Changing a nanobody against a bacterial metallopeptidase domain-containing protein

The starting design was a 118-residue nanobody (VHH) that sat against a bacterial metallopeptidase domain-containing protein, using CDR2, CDR3 and part of its framework. Every structure and outcome here was predicted by a model, and none was measured.

Target sequence: MAPPVDPPAFVNIGGKRIPVVVVDAMPGRLAEYDPEKRKIKILRELLQDKQVFRDTLVHEVIHCALDLAGISFNTSGVLSEKIEEQVVTAVETLAAPAIIRVWRI

Starting nanobody: EVQLVESGGGLVQPGGSLRLSCAASDYTFSSYNMGWYRQAPGKGREFVAAINTGGRRIYADSVKGRFTISRDNSKNTVYLQMNSLRAEDTAVYYCAALTRPSWEADYWGQGTQVTVSS

Here is the predicted structure of the unmutated complex.
């Protein structure tokens, strides 16, 4: 059995330190970005698999970026909730792998 | 719209096994993460297990090593093999279709009762 992922305590997004908090319970989802407290919450079970954890964290990082840019449905209403989720999913699935690879050059 | 129908629940003695099935009505089943949750009387709905589209699995600590989630995309079905059942596993078990990658439950089944009692 592989050891659990050791998550970062925070991620830097737009010059801000955004905490990554591991929780033992989260109804109805396994991860979220909390815009009111500006933190990312990850259910402990997600630490079982590195790929699952990474993909999930990237998704929440993108939500945080939209919140910090002031265009999230939570802050300005520039994006509807549905459109925001579509944007985040598109960036996470289509762009993020390429961005990560480019960044490591 | 995704419809999810659970089956396979029942009464079983401690130490026994059950296999739950969840059949999905939607051709796009293979694009969802799938999960199992459970709810004991008077308690909130609790995460049990999830499987992503690539077949990677995660489990609640309370069931790890005893339960196995799997999926068969050709049958639009997700399974939960439950071994070494205990009284505390008694609950209504719900199948869920989860968004990628936030794992938010968009669709729930009706539930199937699992009762572990001697």

Numbering runs sequentially along each chain and follows no antibody scheme. In the binder's CDR2, R56 lay against target D49, Q51 and V52, while I58 and the backbone of Y59 met the helical stretch around target Q48. In CDR3, P101 rested on target H59 and E92, and W103 covered the hydrophobic target residues L30, L46 and V52. Binder E104 and A105 held the target loop at R29 and G28. From the framework, F47 leaned on target L30, L43 and E45, and K64 reached target M1.

A script chose the changes, all in the binder. Each variant was built on the best design so far, called the template, and compared with it.

1. R56Q and S102T came together. R56 had formed a salt bridge with target D49 and a hydrogen bond to Q51, while S102 in CDR3 only grazed the target around L30 and E60. Introduced into the template, the pair produced a predicted loss in binding. The variant had no reliable pose. Losing the charge opposite D49 was a plausible cause, but the two changes could not be separated.

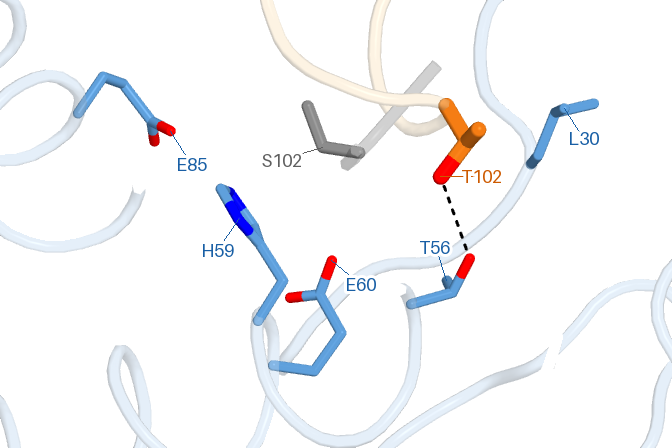
S102T near target L30, H59 and E60, with the old side chain in gray, the new one in orange and target residues in blue. Throughout, dashed lines are the polar contacts of just the one model drawn; a bond that most other predictions lack is treated as absent in the text.

2. Y59H and A105I changed two residues that hydrogen-bonded through their backbones, to target Q48 and G28 respectively. The predicted effect on binding was favorable, and this variant became the template. Both bonds survived, and I105 now also packed against G28. That extra packing may have helped, although a contribution from the histidine could not be excluded.

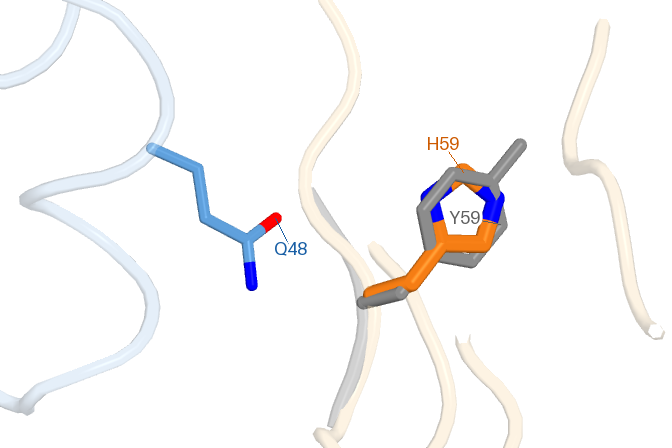
Y59H beside target Q48.

3. A50V and I58N both fell in CDR2. A50 had only brushed target L30, whereas I58 lay against target E45, L46 and Q48. Relative to the template, the pair seemed to strongly disfavor complex formation in the model. No dependable pose emerged. A polar asparagine may have suited the isoleucine's site poorly, or the larger valine may have crowded its neighbors.

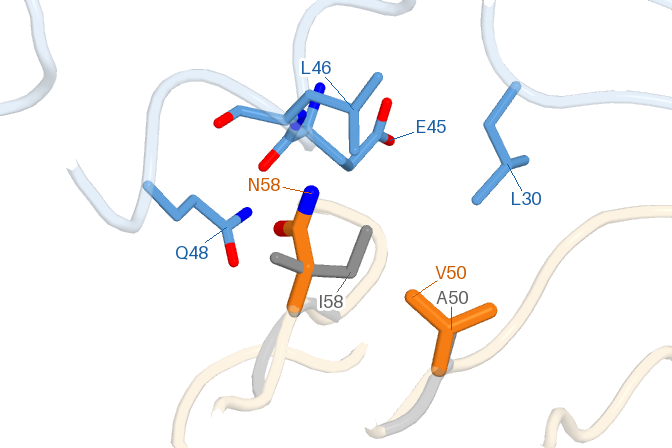
I58N and A50V, laid onto the earlier design's pose, near target L30, E45, L46 and Q48.

4. R56I was paired with I105V, changing the partner of target D49 and the residue on target G28. The binder was predicted to underperform the template by a wide margin, and its placement was uncertain. Valine only shortened a side chain whose hydrogen bond came from the backbone, so losing the arginine's charge and reach seemed the likelier cause.

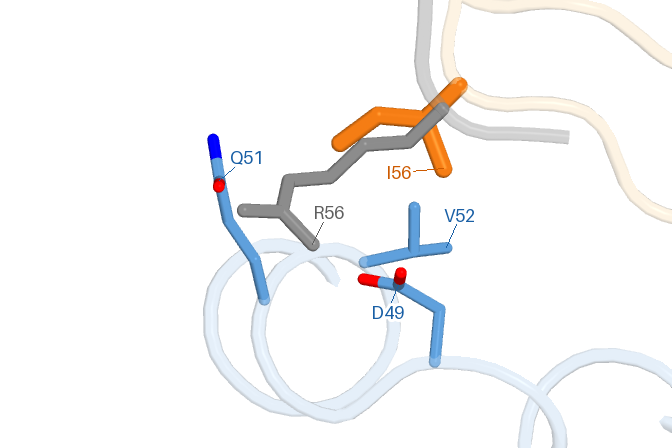
R56I beside target D49, Q51 and V52.

5. R56L and P101L put leucines in place of the arginine at target D49 and the proline on target H59, T89 and E92. Together they produced a large loss in predicted binding. The model could not settle on a pose. Leucine cannot form a salt bridge, which may have been enough, but the added bulk at 101 was also a suspect.

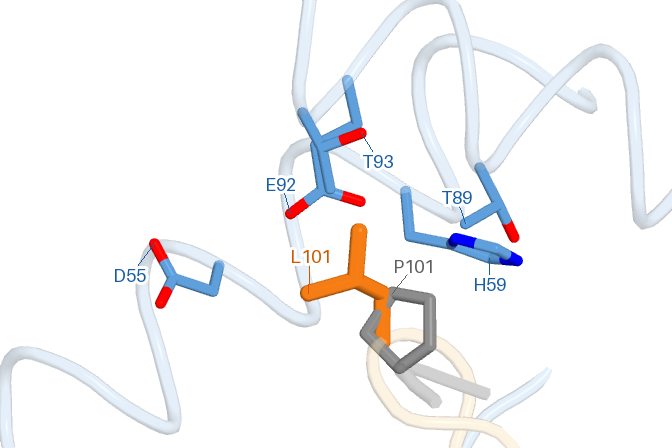
P101L among target D55, H59, T89, E92 and T93.

6. R56P alone replaced the side chain that spanned target D49, Q51 and V52. The computed effect was highly unfavorable, with no trustworthy pose to inspect. This tied a loss to position 56 itself, though proline could have distorted the CDR2 backbone as well as removing the arginine's contacts.

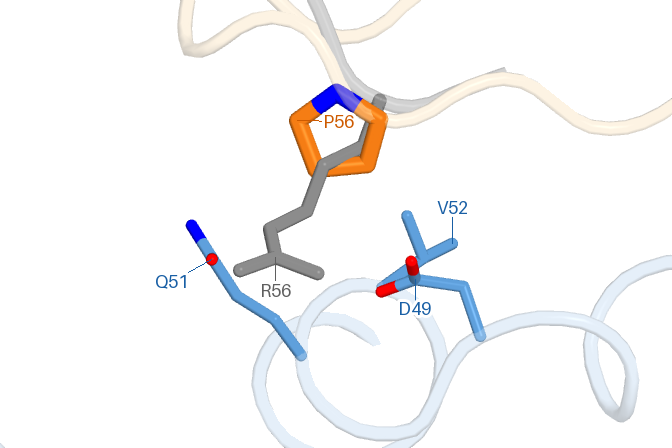
R56P beside target D49, Q51 and V52.

7. R57T in CDR2 came with L98M in CDR3. R57 had made only glancing contact with target Q48, and L98 had no lasting contact. The pair seemed to favor complex formation in the model and was carried forward. Neither new residue touched the target steadily, although binder K64 now rested on target Q48. The contacts did not clearly explain the gain.

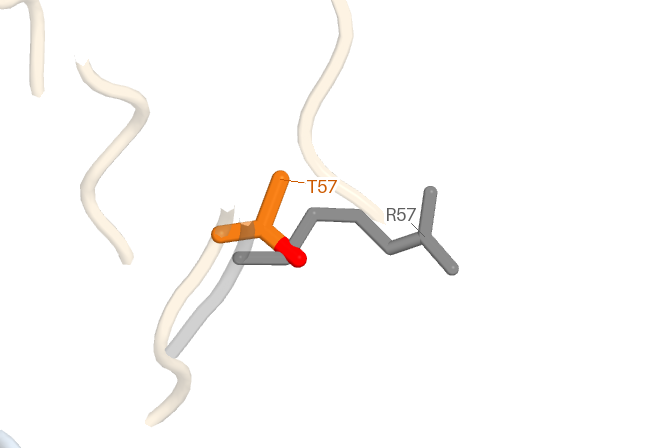
R57T, with no target residue close enough to be drawn.

8. I58N was combined with S102D. I58 had covered target E45, L46 and Q48, and S102 by now lay against target H59. This binder was predicted to fall far short of the template and had no well-defined pose. Both variants carrying I58N had fared badly, which suggested a need for nonpolar packing there, though neither isolated it.

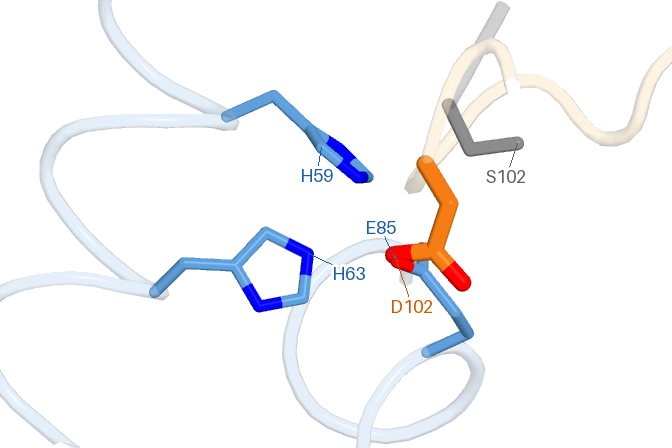
S102D, laid onto the earlier design's pose, near target H59, H63 and E85.

9. R56S put a small polar residue where arginine had bonded to target D49 and Q51. In the template, it produced a large predicted loss in binding. Serine scarcely reached target D49 and V52, the salt bridge and hydrogen bond were gone, and binder K64 left target Q48. Polarity alone apparently could not replace a long, positively charged side chain.

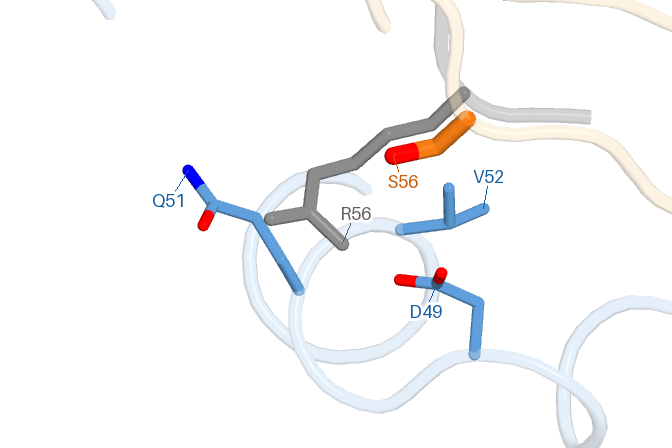
R56S beside target D49, Q51 and V52.

10. W103Y and E104K changed neighbors in CDR3. W103 had covered target L30, L46 and V52 and hydrogen-bonded to target T56, while E104 had paired with target R29 close to the acidic E81. The prediction was unfavorable. Tyrosine kept L30 and V52 but lost L46 and T56, and lysine formed its salt bridge with E81 instead. That new pairing apparently did not make up for the smaller ring, the lost bridge to R29, or both.

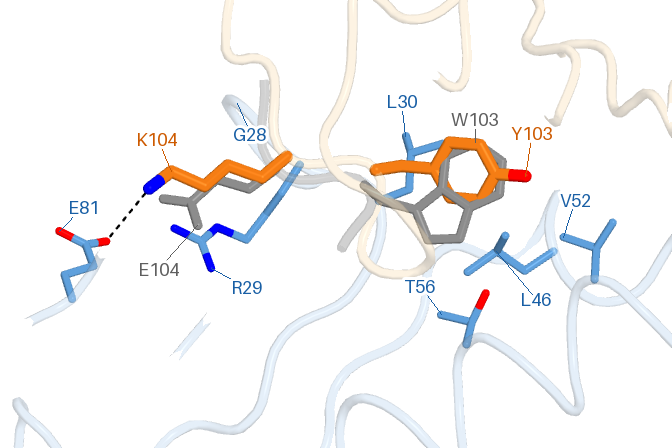
W103Y and E104K near target R29, L30, L46, V52, T56 and E81.

11. E104D shortened the acid paired with target R29. It seemed to leave modelled complex formation about the same, so the template was kept. Aspartate preserved the salt bridge, now with target E85 as its acidic neighbor, suggesting that the pairing tolerated either length. Binder K64 lost its contact with target Q48 at no evident cost.

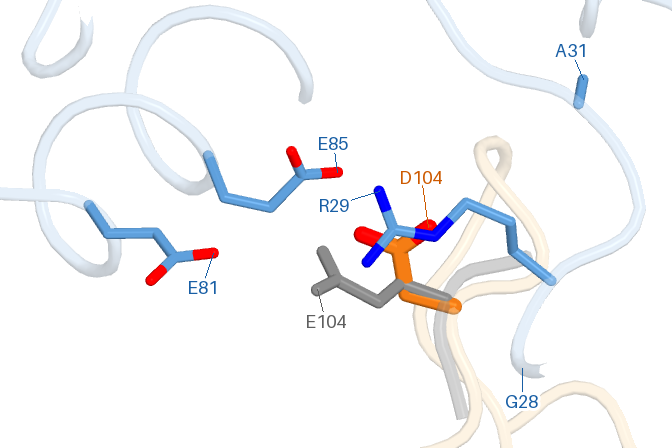
E104D near target R29, E81 and E85.

12. R56E and E104L changed the residues that formed salt bridges with target D49 and R29. The binder was computed to perform far below the template. Both new side chains still touched those partners, but neither bridge remained. Contact without complementary charge was probably insufficient, although the share of each change was unknown.

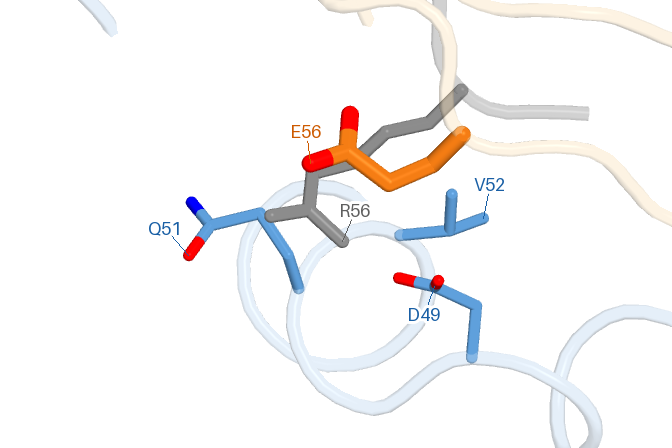
R56E beside target D49, Q51 and V52.

13. R100Y and S102D both fell in CDR3, where the R100 backbone had hydrogen-bonded to target T89 and S102 had rested on target H59. They produced essentially no net change in predicted binding and were not kept. Tyrosine only skimmed target E92 and T93, while aspartate stayed on H59, near the like charge of target E85. Either these positions contributed little in this loop arrangement, or their effects cancelled.

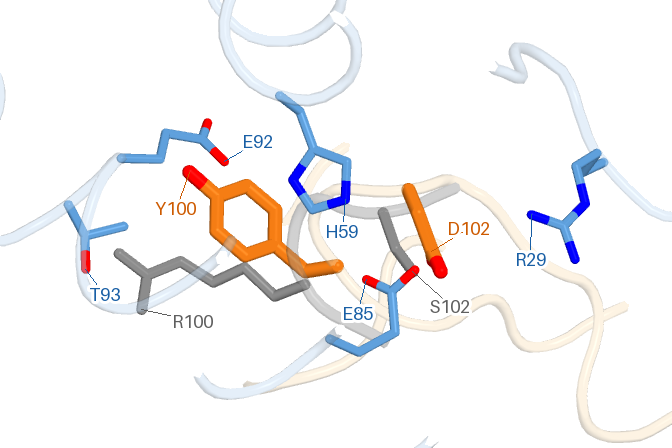
S102D and R100Y near target R29, H59, E85, E92 and T93.

14. P101G removed the ring that lay on target H59, T89 and E92. The predicted effect was highly favorable, and the variant became the template. Glycine itself hardly touched the target. However, binder S102 left target H59, formed backbone-to-backbone hydrogen bonds with target L30 and A31, and hydrogen-bonded to target E60. Glycine's flexibility probably let CDR3 align with the target backbone in a way that proline had prevented.

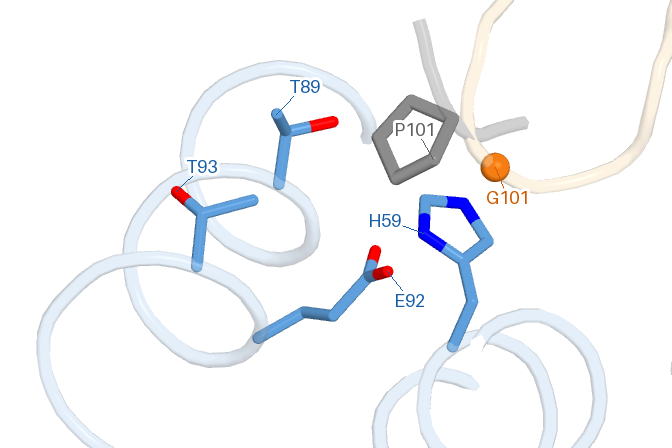
P101G near target H59, T89, E92 and T93.

15. S102D came with W103F. S102 had bonded to target L30, A31 and E60, and W103 had joined its hydrophobic packing with a bond to target T56. Relative to the template, the pair seemed to disfavor the modelled complex. Aspartate gained a salt bridge with target R29 but lost the A31 and E60 bonds, and it sat near the negative charges of target E60 and E85. Phenylalanine lost target L46 and T56, as tyrosine had. Repulsion and the smaller ring could each have contributed.

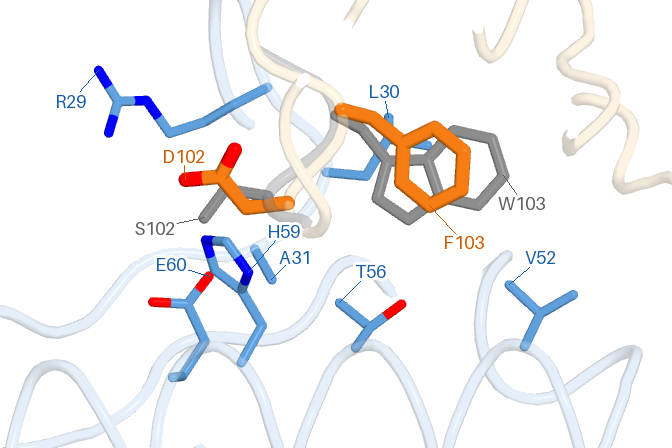
S102D and W103F near target R29, L30, A31, V52, T56 and E60.

16. H59R and I105V changed the binder residues whose backbones bonded to target Q48 and G28. The binder was predicted to perform like the template, which stayed in place. Both bonds persisted, and valine still packed against G28. These side chains were probably interchangeable because the main chain supplied the hydrogen bonds.

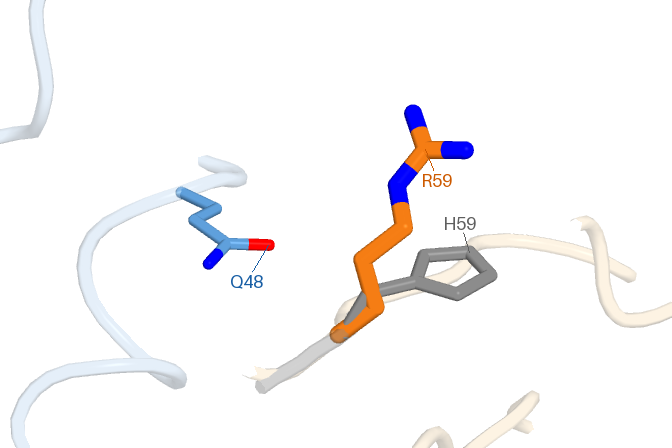
Binder H59R beside target Q48.

17. M98W enlarged a CDR3 residue that had by now settled against target L30. It produced a large loss in computed binding. Tryptophan still touched L30, but binder S102 lost its bonds to target L30, A31 and E60. The bulky ring probably displaced the loop, and new contacts from binder R100 and G101 to target T93 and H59 did not compensate.

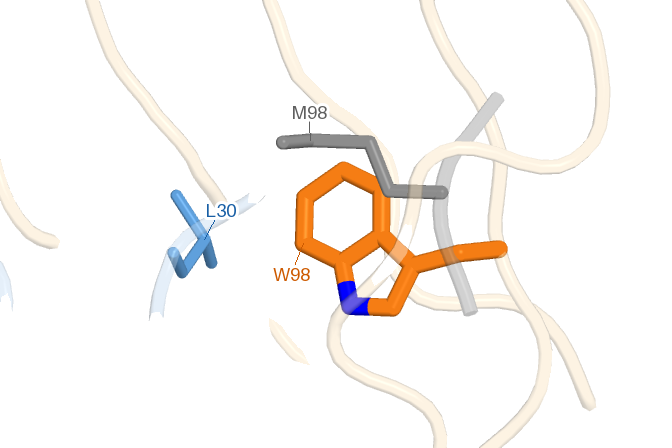
M98W beside target L30.

18. R56T and I105P replaced the arginine on target D49, Q51 and V52 and the isoleucine bonded to target G28. The prediction was strongly unfavorable. Threonine touched only D49, without a salt bridge, and proline, which has no backbone NH, lost the G28 bond. Binder I58 also slipped off target E45 and L46, and S102 lost its bond to target L30, suggesting that the disturbance spread through both loops.

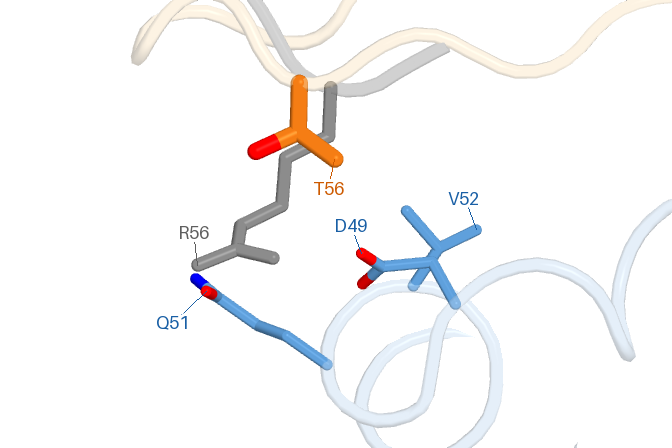
Binder R56T beside target D49, Q51 and V52.

19. I58Y put an aromatic ring where isoleucine had fitted against target E45, L46 and Q48. In the model it seemed to strongly disfavor complex formation. With no reliable pose, the cause remained uncertain, but the site may have been too tight for tyrosine.

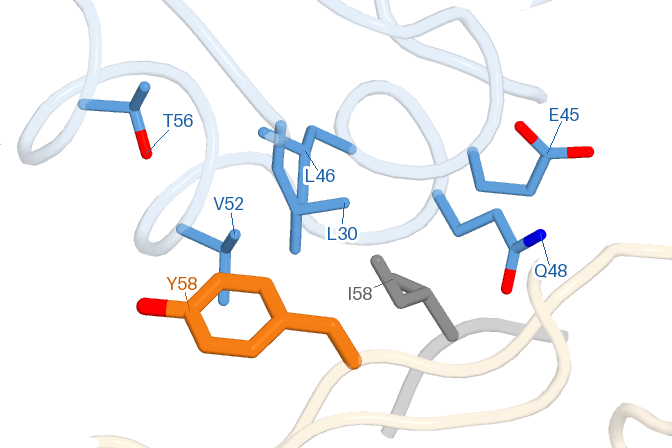
I58Y among target L30, E45, L46, Q48, V52 and T56.

The best design was variant 14, which carried R57T, Y59H, L98M, P101G and A105I. It was predicted to bind far better than the start, and its interface was modelled with confidence.

Final nanobody: EVQLVESGGGLVQPGGSLRLSCAASDYTFSSYNMGWYRQAPGKGREFVAAINTGGRTIHADSVKGRFTISRDNSKNTVYLQMNSLRAEDTAVYYCAAMTRGSWEIDYWGQGTQVTVSS

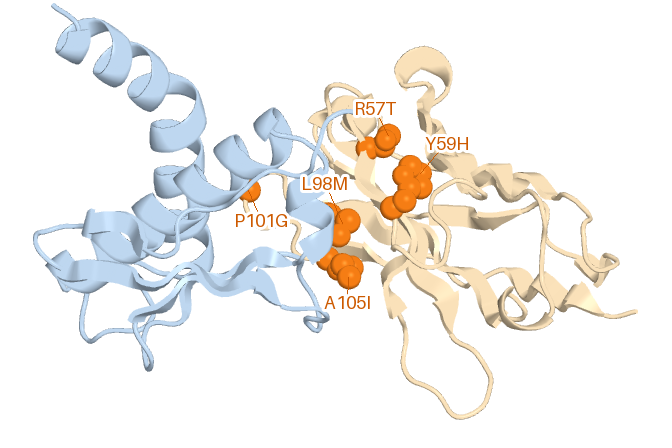
The whole final complex, with the target in pale blue, the binder in pale orange and side chains that differ from the start as orange spheres.

Against this target, the predictions favored a CDR2 with arginine at 56 to pair with target D49 and Q51, and a compact hydrophobic isoleucine at 58 against target L46. In CDR3 they favored glycine at 101, with serine at 102 bonding to target L30, A31 and E60. Tryptophan at 103 reached target L46 and T56 where smaller rings did not, though it was never changed alone, and either acid at 104 paired with target R29. Binder positions 59 and 105 worked largely through their backbones and accepted some variety, while framework F47 stayed on target L30, L43 and E45 and was never varied. The predictions argued against replacing binder R56 or I58 and against a bulky ring at 98. On the weaker evidence of paired changes, they also argued against proline at 105, a smaller ring at 103 and giving up the acid at 104.